Client: A phenylalanine on one of the target's helices stands out at this site. The target is an EthD domain-containing protein from Actinomycetes, and I have a 66-residue minibinder for it.

Target sequence: MARTIMMVFTNPRSAEQEAEYNAWYNQVHLKELLDVPGVVAATRYRVAEGAGTTEPSHRYVALYEVEGEPAAVFGALATRTADMSMSPALDTEGAQVVFWEAIDGGSLSR

Starting binder: KKITAEELKELLKNAPVDSRSASKALFYFWGLINEVKRDFKDTSEEEKEEIKKLYREYIERVLESQ

Folding the sequences together gives this model.
């Protein structure tokens, strides 16, 4: 498992545009992110219904496994956005990007 | 009301940098350059390249402000 991950929290602009947003993300955007130096894997998640947990600020998160320094990966990503297309279905105002680093001794498995 | 290509170029030249909100600023401008590229019929390929150049220069200022 990568030592560092980047999570990108987003929403579609509207319920009517949600299918377009997901199609663009899955079919176009994830591939663009995998071309960024340091991005080695991408997985998307949506809020699972019915668990009774905290109401989230975002219904979708993209989790990227990254290698290298977070600032360098973010810089490479930021530079490449000049050539990336963006779906009009993406809500940009609420988007959040966070890098997370593994904690020594912070993983267990069965 | 949509931003024009000329308004976007001026905004990119003068946009402030704030390291605490770099990702929000980059998402905002990434959205705007795509609106200009996609929605304005009279934007030439030369003007689209100029906007991309200004956006890259803005990105460099943001990254250097870290």
């Amino acid at each position: 498992m990568a030592r560092t991950i980047m999570m990108v929290f987003t929403n579609p602009r509207s319920a009517e545009q949600e299918a377009e947003y997901n199609a663009w993300y899955n079919q176009v955007h994830l591939k663009e992110l995998l071309d960024v130096p340091g991005v080695v894997a991408a997985t998307r998640y949506r809020v699972a219904e019915g668990a009774g947990t905290t109401e989230p600020s975002h219904r979708y998160v993209a989790l990227y496994e990254v290698e290298g320094e977070p600032a360098a990966v973010f810089g490479a990503l930021a530079t490449r956005t000049a050539d990336m297309s963006m779906s009009p279905a993406l809500d940009t105002e609420g988007a959040q990007v966070v890098f997370w680093e593994a904690i020594d001794g912070g993983s267990l498995s069965r | 009301k949509k931003i024009t290509a000329e308004e976007l170029k001026e905004l990119l030249k003068n946009a402030p940098v704030d390291s605490r909100s770099a990702s929000k600023a980059l998402f905002y401008f990434w959205g705007l350059i795509n609106e200009v590229k996609r929605d304005f019929k009279d934007t030439s390929e030369e003007e689209k390249e100029e906007i991309k150049k200004l956006y890259r220069e803005y990105i460099e200022r943001v990254l250097e402000s870290q």

Consultant: That is the target's F74, which the binder's second and third helices both touch. All structures and binding effects here are computational predictions, with no experimental measurements behind them. Each mutant is compared with the parent, the best design so far.

Client: If we swap in Y55I, does the binder hold on any differently?

Consultant: Yes, it is predicted to lose hold. On the binder's third helix, Y55 hydrogen-bonds to the target's T81 and rests against T81 and A82. The mutant has no reliable pose, perhaps because isoleucine cannot make that bond.

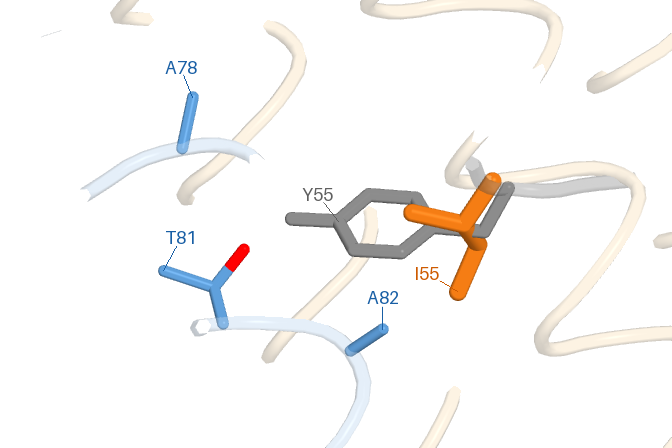
Y55I laid onto the parent's pose near A78, T81 and A82, with the old side chain gray, the new one orange and target residues blue. Dashes in these pictures mark polar contacts in a single prediction; a bond that most other predictions lack is treated as absent in the text.

Client: Does F27M make the binder stick better?

Consultant: No, predicted binding stays roughly where it was, so we keep the parent. F27, on the second helix, lies against the target's T92, A95 and V97. Methionine loses V97 but keeps the others, apparently an adequate hydrophobic substitute.

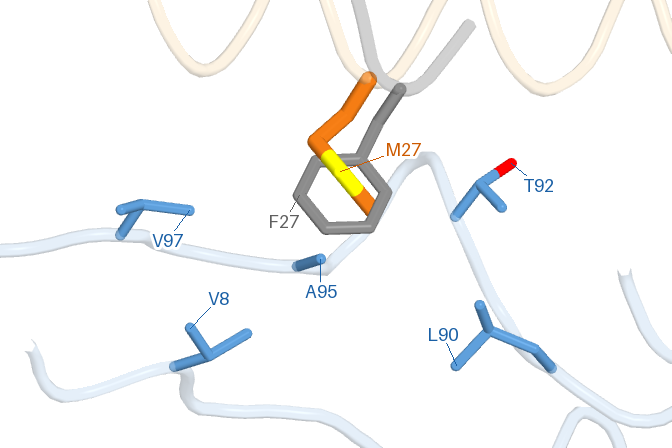
F27M with target residues V8, L90, T92, A95 and V97.

Client: What happens to binding with Y55K?

Consultant: Predicted binding decreases sharply, and no dependable pose emerges. Lysine can donate hydrogen bonds, but its positive charge may be costly where tyrosine meets the target's uncharged T81 and A82.

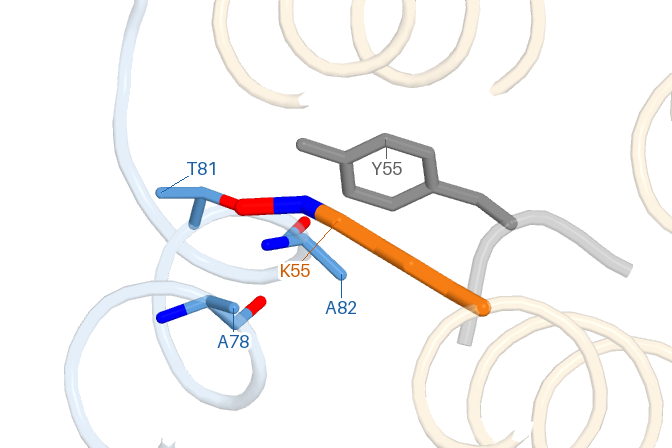
Y55K with target residues A78, T81 and A82.

Client: Would F27H impair or improve recognition of the target?

Consultant: Recognition is predicted to be impaired, and the pose becomes uncertain. Histidine keeps a ring, but a smaller, more polar one that probably suits the target's A95 and V97 less well than phenylalanine or methionine does.

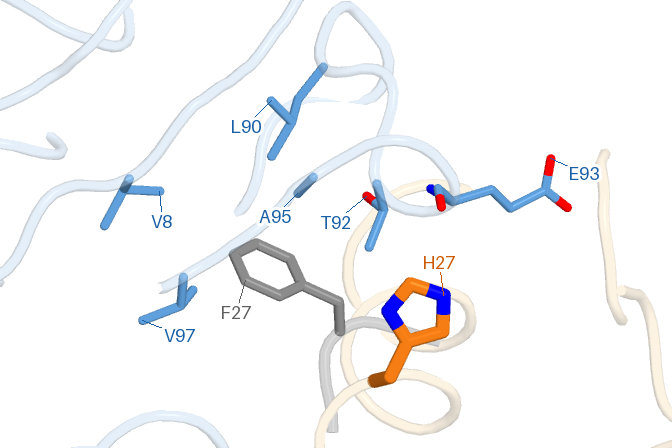
F27H with target residues V8, L90, T92, E93, A95 and V97.

Client: Which direction does binding move with I59Y?

Consultant: Downward, in the prediction. The binder's I59 sits against A78 on a target helix. The mutant has no trustworthy pose, and I suspect tyrosine is too bulky where the helices meet.

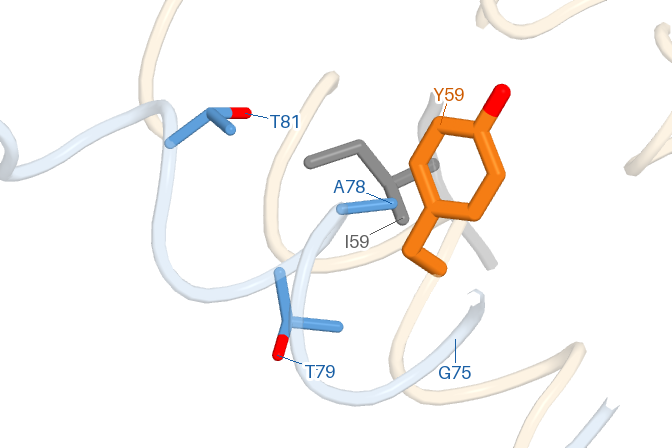
I59Y with target residues G75, A78, T79 and T81.

Client: Does W30E change the binder's hold?

Consultant: Yes, the modelled hold is far weaker, with no settled pose. The binder's W30 contacts the target's W24, H29, T81, M84 and M86, and hydrogen-bonds to the backbone of T81 and M84. Glutamate would put a charge in largely nonpolar surroundings, a likely penalty.

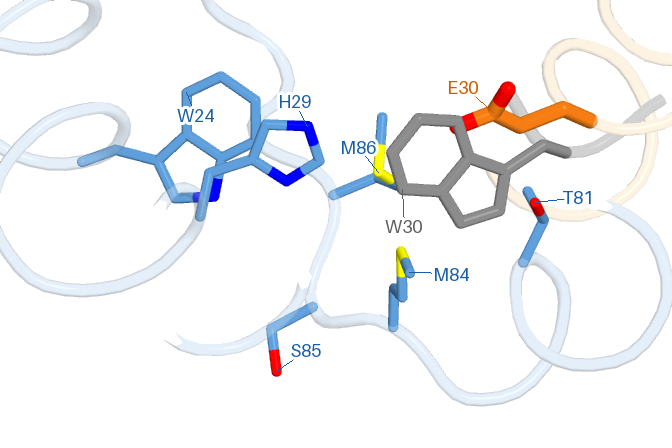
W30E with target residues W24, H29, T81, M84, S85 and M86.

Client: What is your view of F27Y: does it stick better?

Consultant: Yes, it improves predicted binding and becomes the parent. The ring keeps the target's A95 and V97, gives up T92 and reaches V8, L90 and H29, with a hydrogen bond to H29. The hydroxyl seems to anchor the ring at a polar spot in a hydrophobic pocket. Nearby, the binder's A22 gains contact with V97, while S23 touches Q96 and bonds to the V97 backbone.

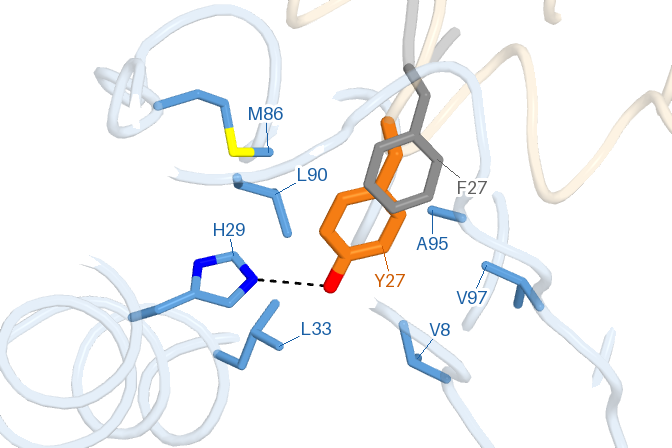
F27Y with target residues V8, H29, L33, M86, L90, A95 and V97.

Client: Suppose I introduce A25Y. What happens?

Consultant: Predicted binding falls steeply. The binder's A25, on the second helix, touches the target's F74. Tyrosine yields no reliable pose, plausibly because there is no room for another ring.

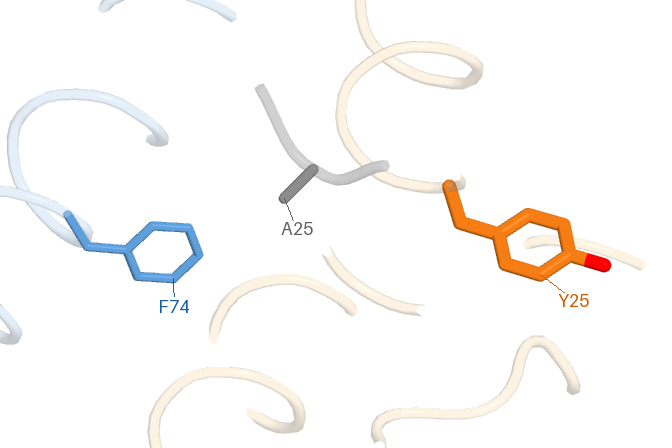
A25Y laid onto the parent's pose beside the target's F74.

Client: How would L63E affect recognition?

Consultant: It would be badly impaired, by the prediction. Near the end of the third helix, L63 covers the target's A71 and F74. The mutant's placement is uncertain, and a carboxylate is probably a poor partner for that greasy patch.

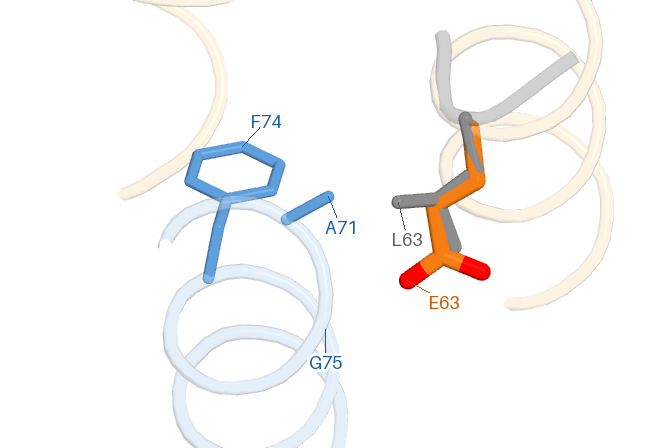
L63E with target residues A71, F74 and G75.

Client: And the direction of any change for Y55Q?

Consultant: Upward: predicted binding improves, and Y55Q joins F27Y in the parent. Glutamine keeps the hydrogen bond to the target's T81, losing tyrosine's bond to the A78 backbone and its contact with A82. The binder's I59 trades F74 for T79, and W30 loses its bond to the M84 backbone.

These contacts don't clearly explain the gain. A neutral polar side chain may suit this spot better than isoleucine or lysine, though those mutants have a different parent.

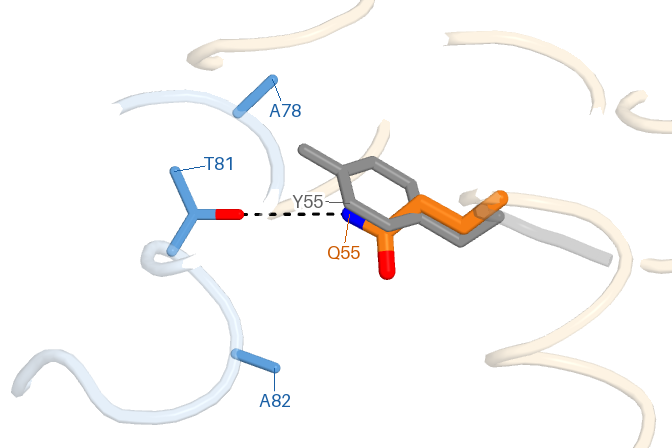
Y55Q with target residues A78, T81 and A82.

Client: With K48M, is the hold any different?

Consultant: Yes, it is expected to weaken. Neither lysine nor methionine at this third-helix position touches the target consistently. The binder's L63 loses the target's A71, but the contacts offer no clear cause.

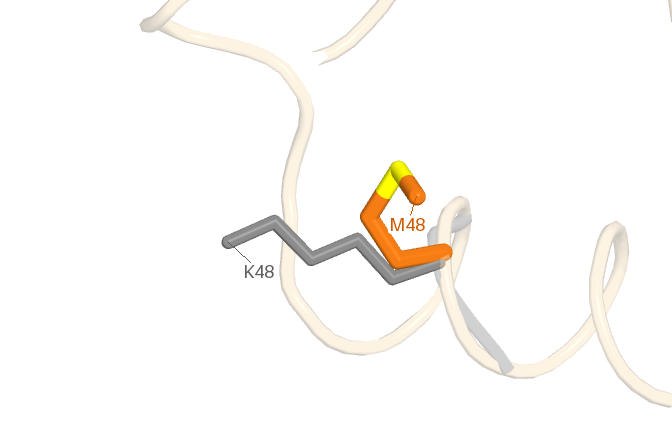
K48M with the parent laid onto the mutant's pose and no target residue close enough to draw.

Client: Does A25G help it stick?

Consultant: No, it makes predicted binding much worse, with no dependable pose. Glycine removes the methyl group that meets the target's F74 and may loosen the helix. Taken with A25Y, this suggests a snug space suited to alanine.

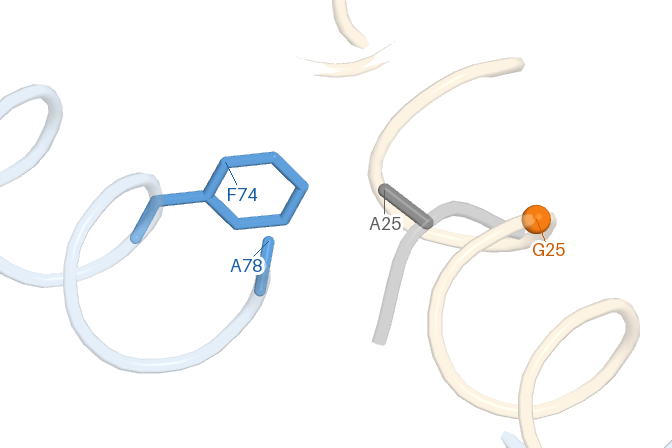
A25G with target residues F74 and A78.

Client: What happens if I put in G31L?

Consultant: Computed binding decreases greatly, and the pose is unresolved. The binder's G31 only grazes the target's M86 and T92. That may look like space to fill, but leucine probably crowds the second helix away from the target.

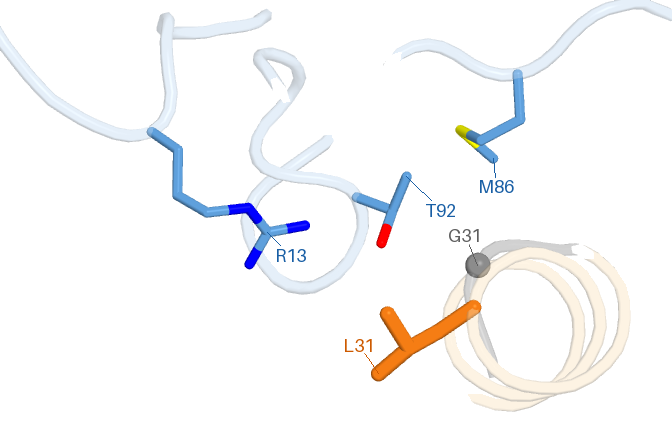
G31L laid onto the parent's pose near target residues R13, M86 and T92.

Client: Would recognition change with L26Q?

Consultant: Yes, it is predicted to suffer heavily. The binder's L26 nestles among the target's F74, L77, A78 and V97. Glutamine gives no credible pose, presumably because its amide finds few partners in that hydrophobic hollow.

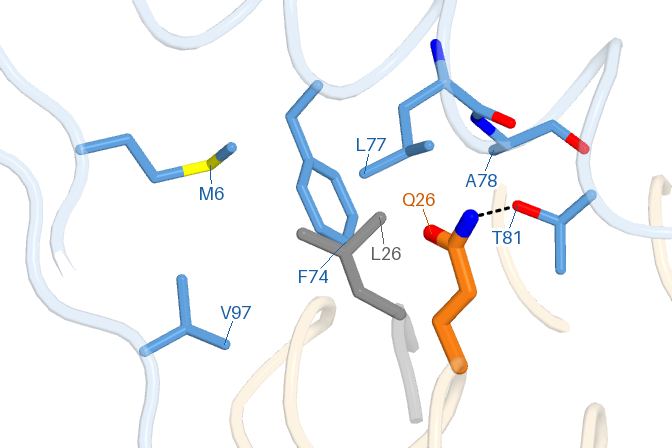
L26Q with target residues M6, F74, L77, A78, T81 and V97.

Client: Which way does W30T take binding?

Consultant: Upward, in the model, so W30T is carried forward. Threonine gives up the target's W24, H29, M84 and S85, but still touches T81 and M86 and bonds to the T81 backbone. The binder's S23 gains a bond to the A95 backbone, the L26 backbone bonds to T81, and Y27 reaches M86. Meanwhile, N34 stops packing against M86 and I59 leaves T79.

A smaller side chain may let the helix settle closer. It also suggests that the trouble with W30E is more charge than lost bulk.

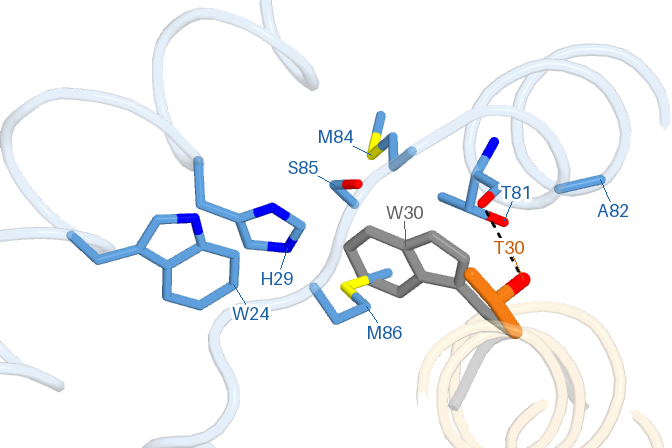
W30T with target residues W24, H29, T81, A82, M84, S85 and M86.

Client: If we swap in N34D, does the hold change?

Consultant: Yes, the predicted hold loosens. The binder's N34 bonds to the backbone of M84 and M86 in a target loop and touches S85. Aspartate keeps S85 and the M86 bond but loses M84, probably because it cannot donate a hydrogen as asparagine does. The binder's T30 also stops packing against T81.

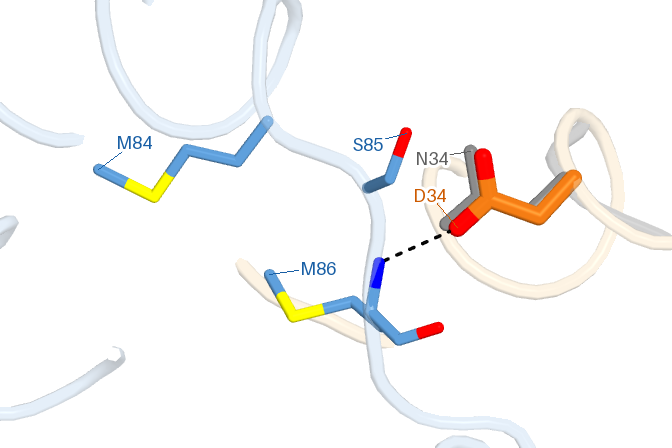
N34D with target residues M84, S85 and M86.

Client: Does it stick better with Y27F in this parent?

Consultant: No, predicted binding is far worse. Phenylalanine retains the target's A95 and V97, but loses V8, M86, L90 and H29, hydrogen bond included. The pose shifts: the binder's S23 meets F74, A22 leaves V97, and R20 loses its bonds to the E93 and A95 backbone. Only a hydroxyl is removed, so it appears to help position the whole helix.

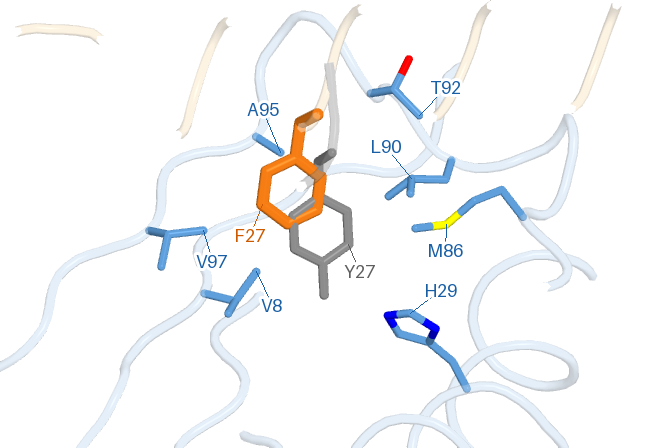
Y27F with target residues V8, H29, M86, L90, T92, A95 and V97.

Client: What does E35I do to binding?

Consultant: Predicted binding drops a long way, leaving no reliable pose. The binder's E35 forms a salt bridge with R13 in a target loop. Isoleucine cannot pair with that charge, which likely accounts for the loss.

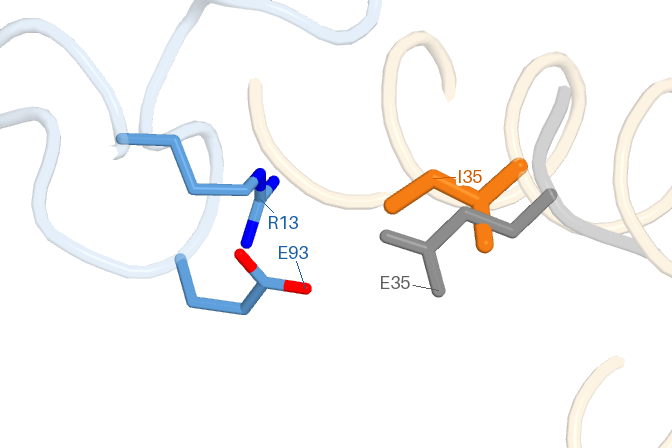
E35I with target residues R13 and E93.

Client: Which design comes out best overall?

Consultant: F27Y+W30T+Y55Q, predicted to bind far better than the start, with a well-defined modelled interface.

Final binder: KKITAEELKELLKNAPVDSRSASKALYYFTGLINEVKRDFKDTSEEEKEEIKKLQREYIERVLESQ

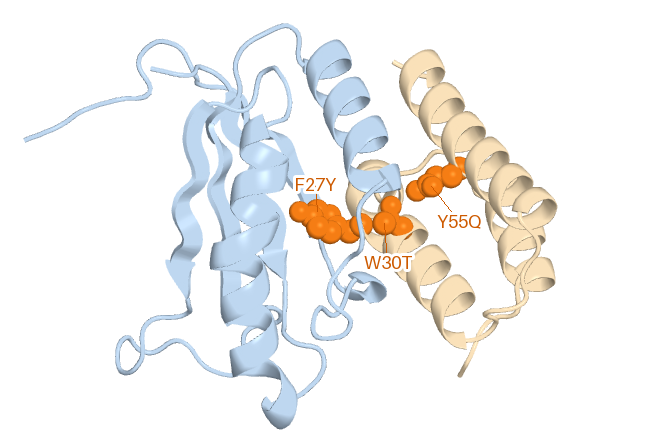
The final complex, with the target pale blue, the binder pale orange and the side chains that differ from the start as orange spheres.

Client: So what does this target want from a binder?

Consultant: The predictions favor a close-fitting second helix, with tyrosine at binder position 27 filling a hydrophobic pocket and bonding to the target's H29. Around the target's F74 and A78, they favor nonpolar side chains of the right size: the binder's A25, L26, I59 and L63. Small residues suit the face toward the target's M86, with threonine at 30 and glycine at 31.

Among the binder's polar residues, they favor N34 against the loop backbone, E35 opposite the target's R13 and neutral glutamine at 55, although the final model shows Q55 resting on A82 without its T81 bond. The binder's R20 and S23 also bond to target backbone, and K52 pairs with the target's D83, but those positions are untested.

Avoid added bulk at 25, 31 or 59, glycine at 25, a polar group at 26, and charge at 30, 34, 55 or 63. Keep the hydroxyl at 27 and the acid at 35, and don't assume that a position away from the target, such as 48, is free to change.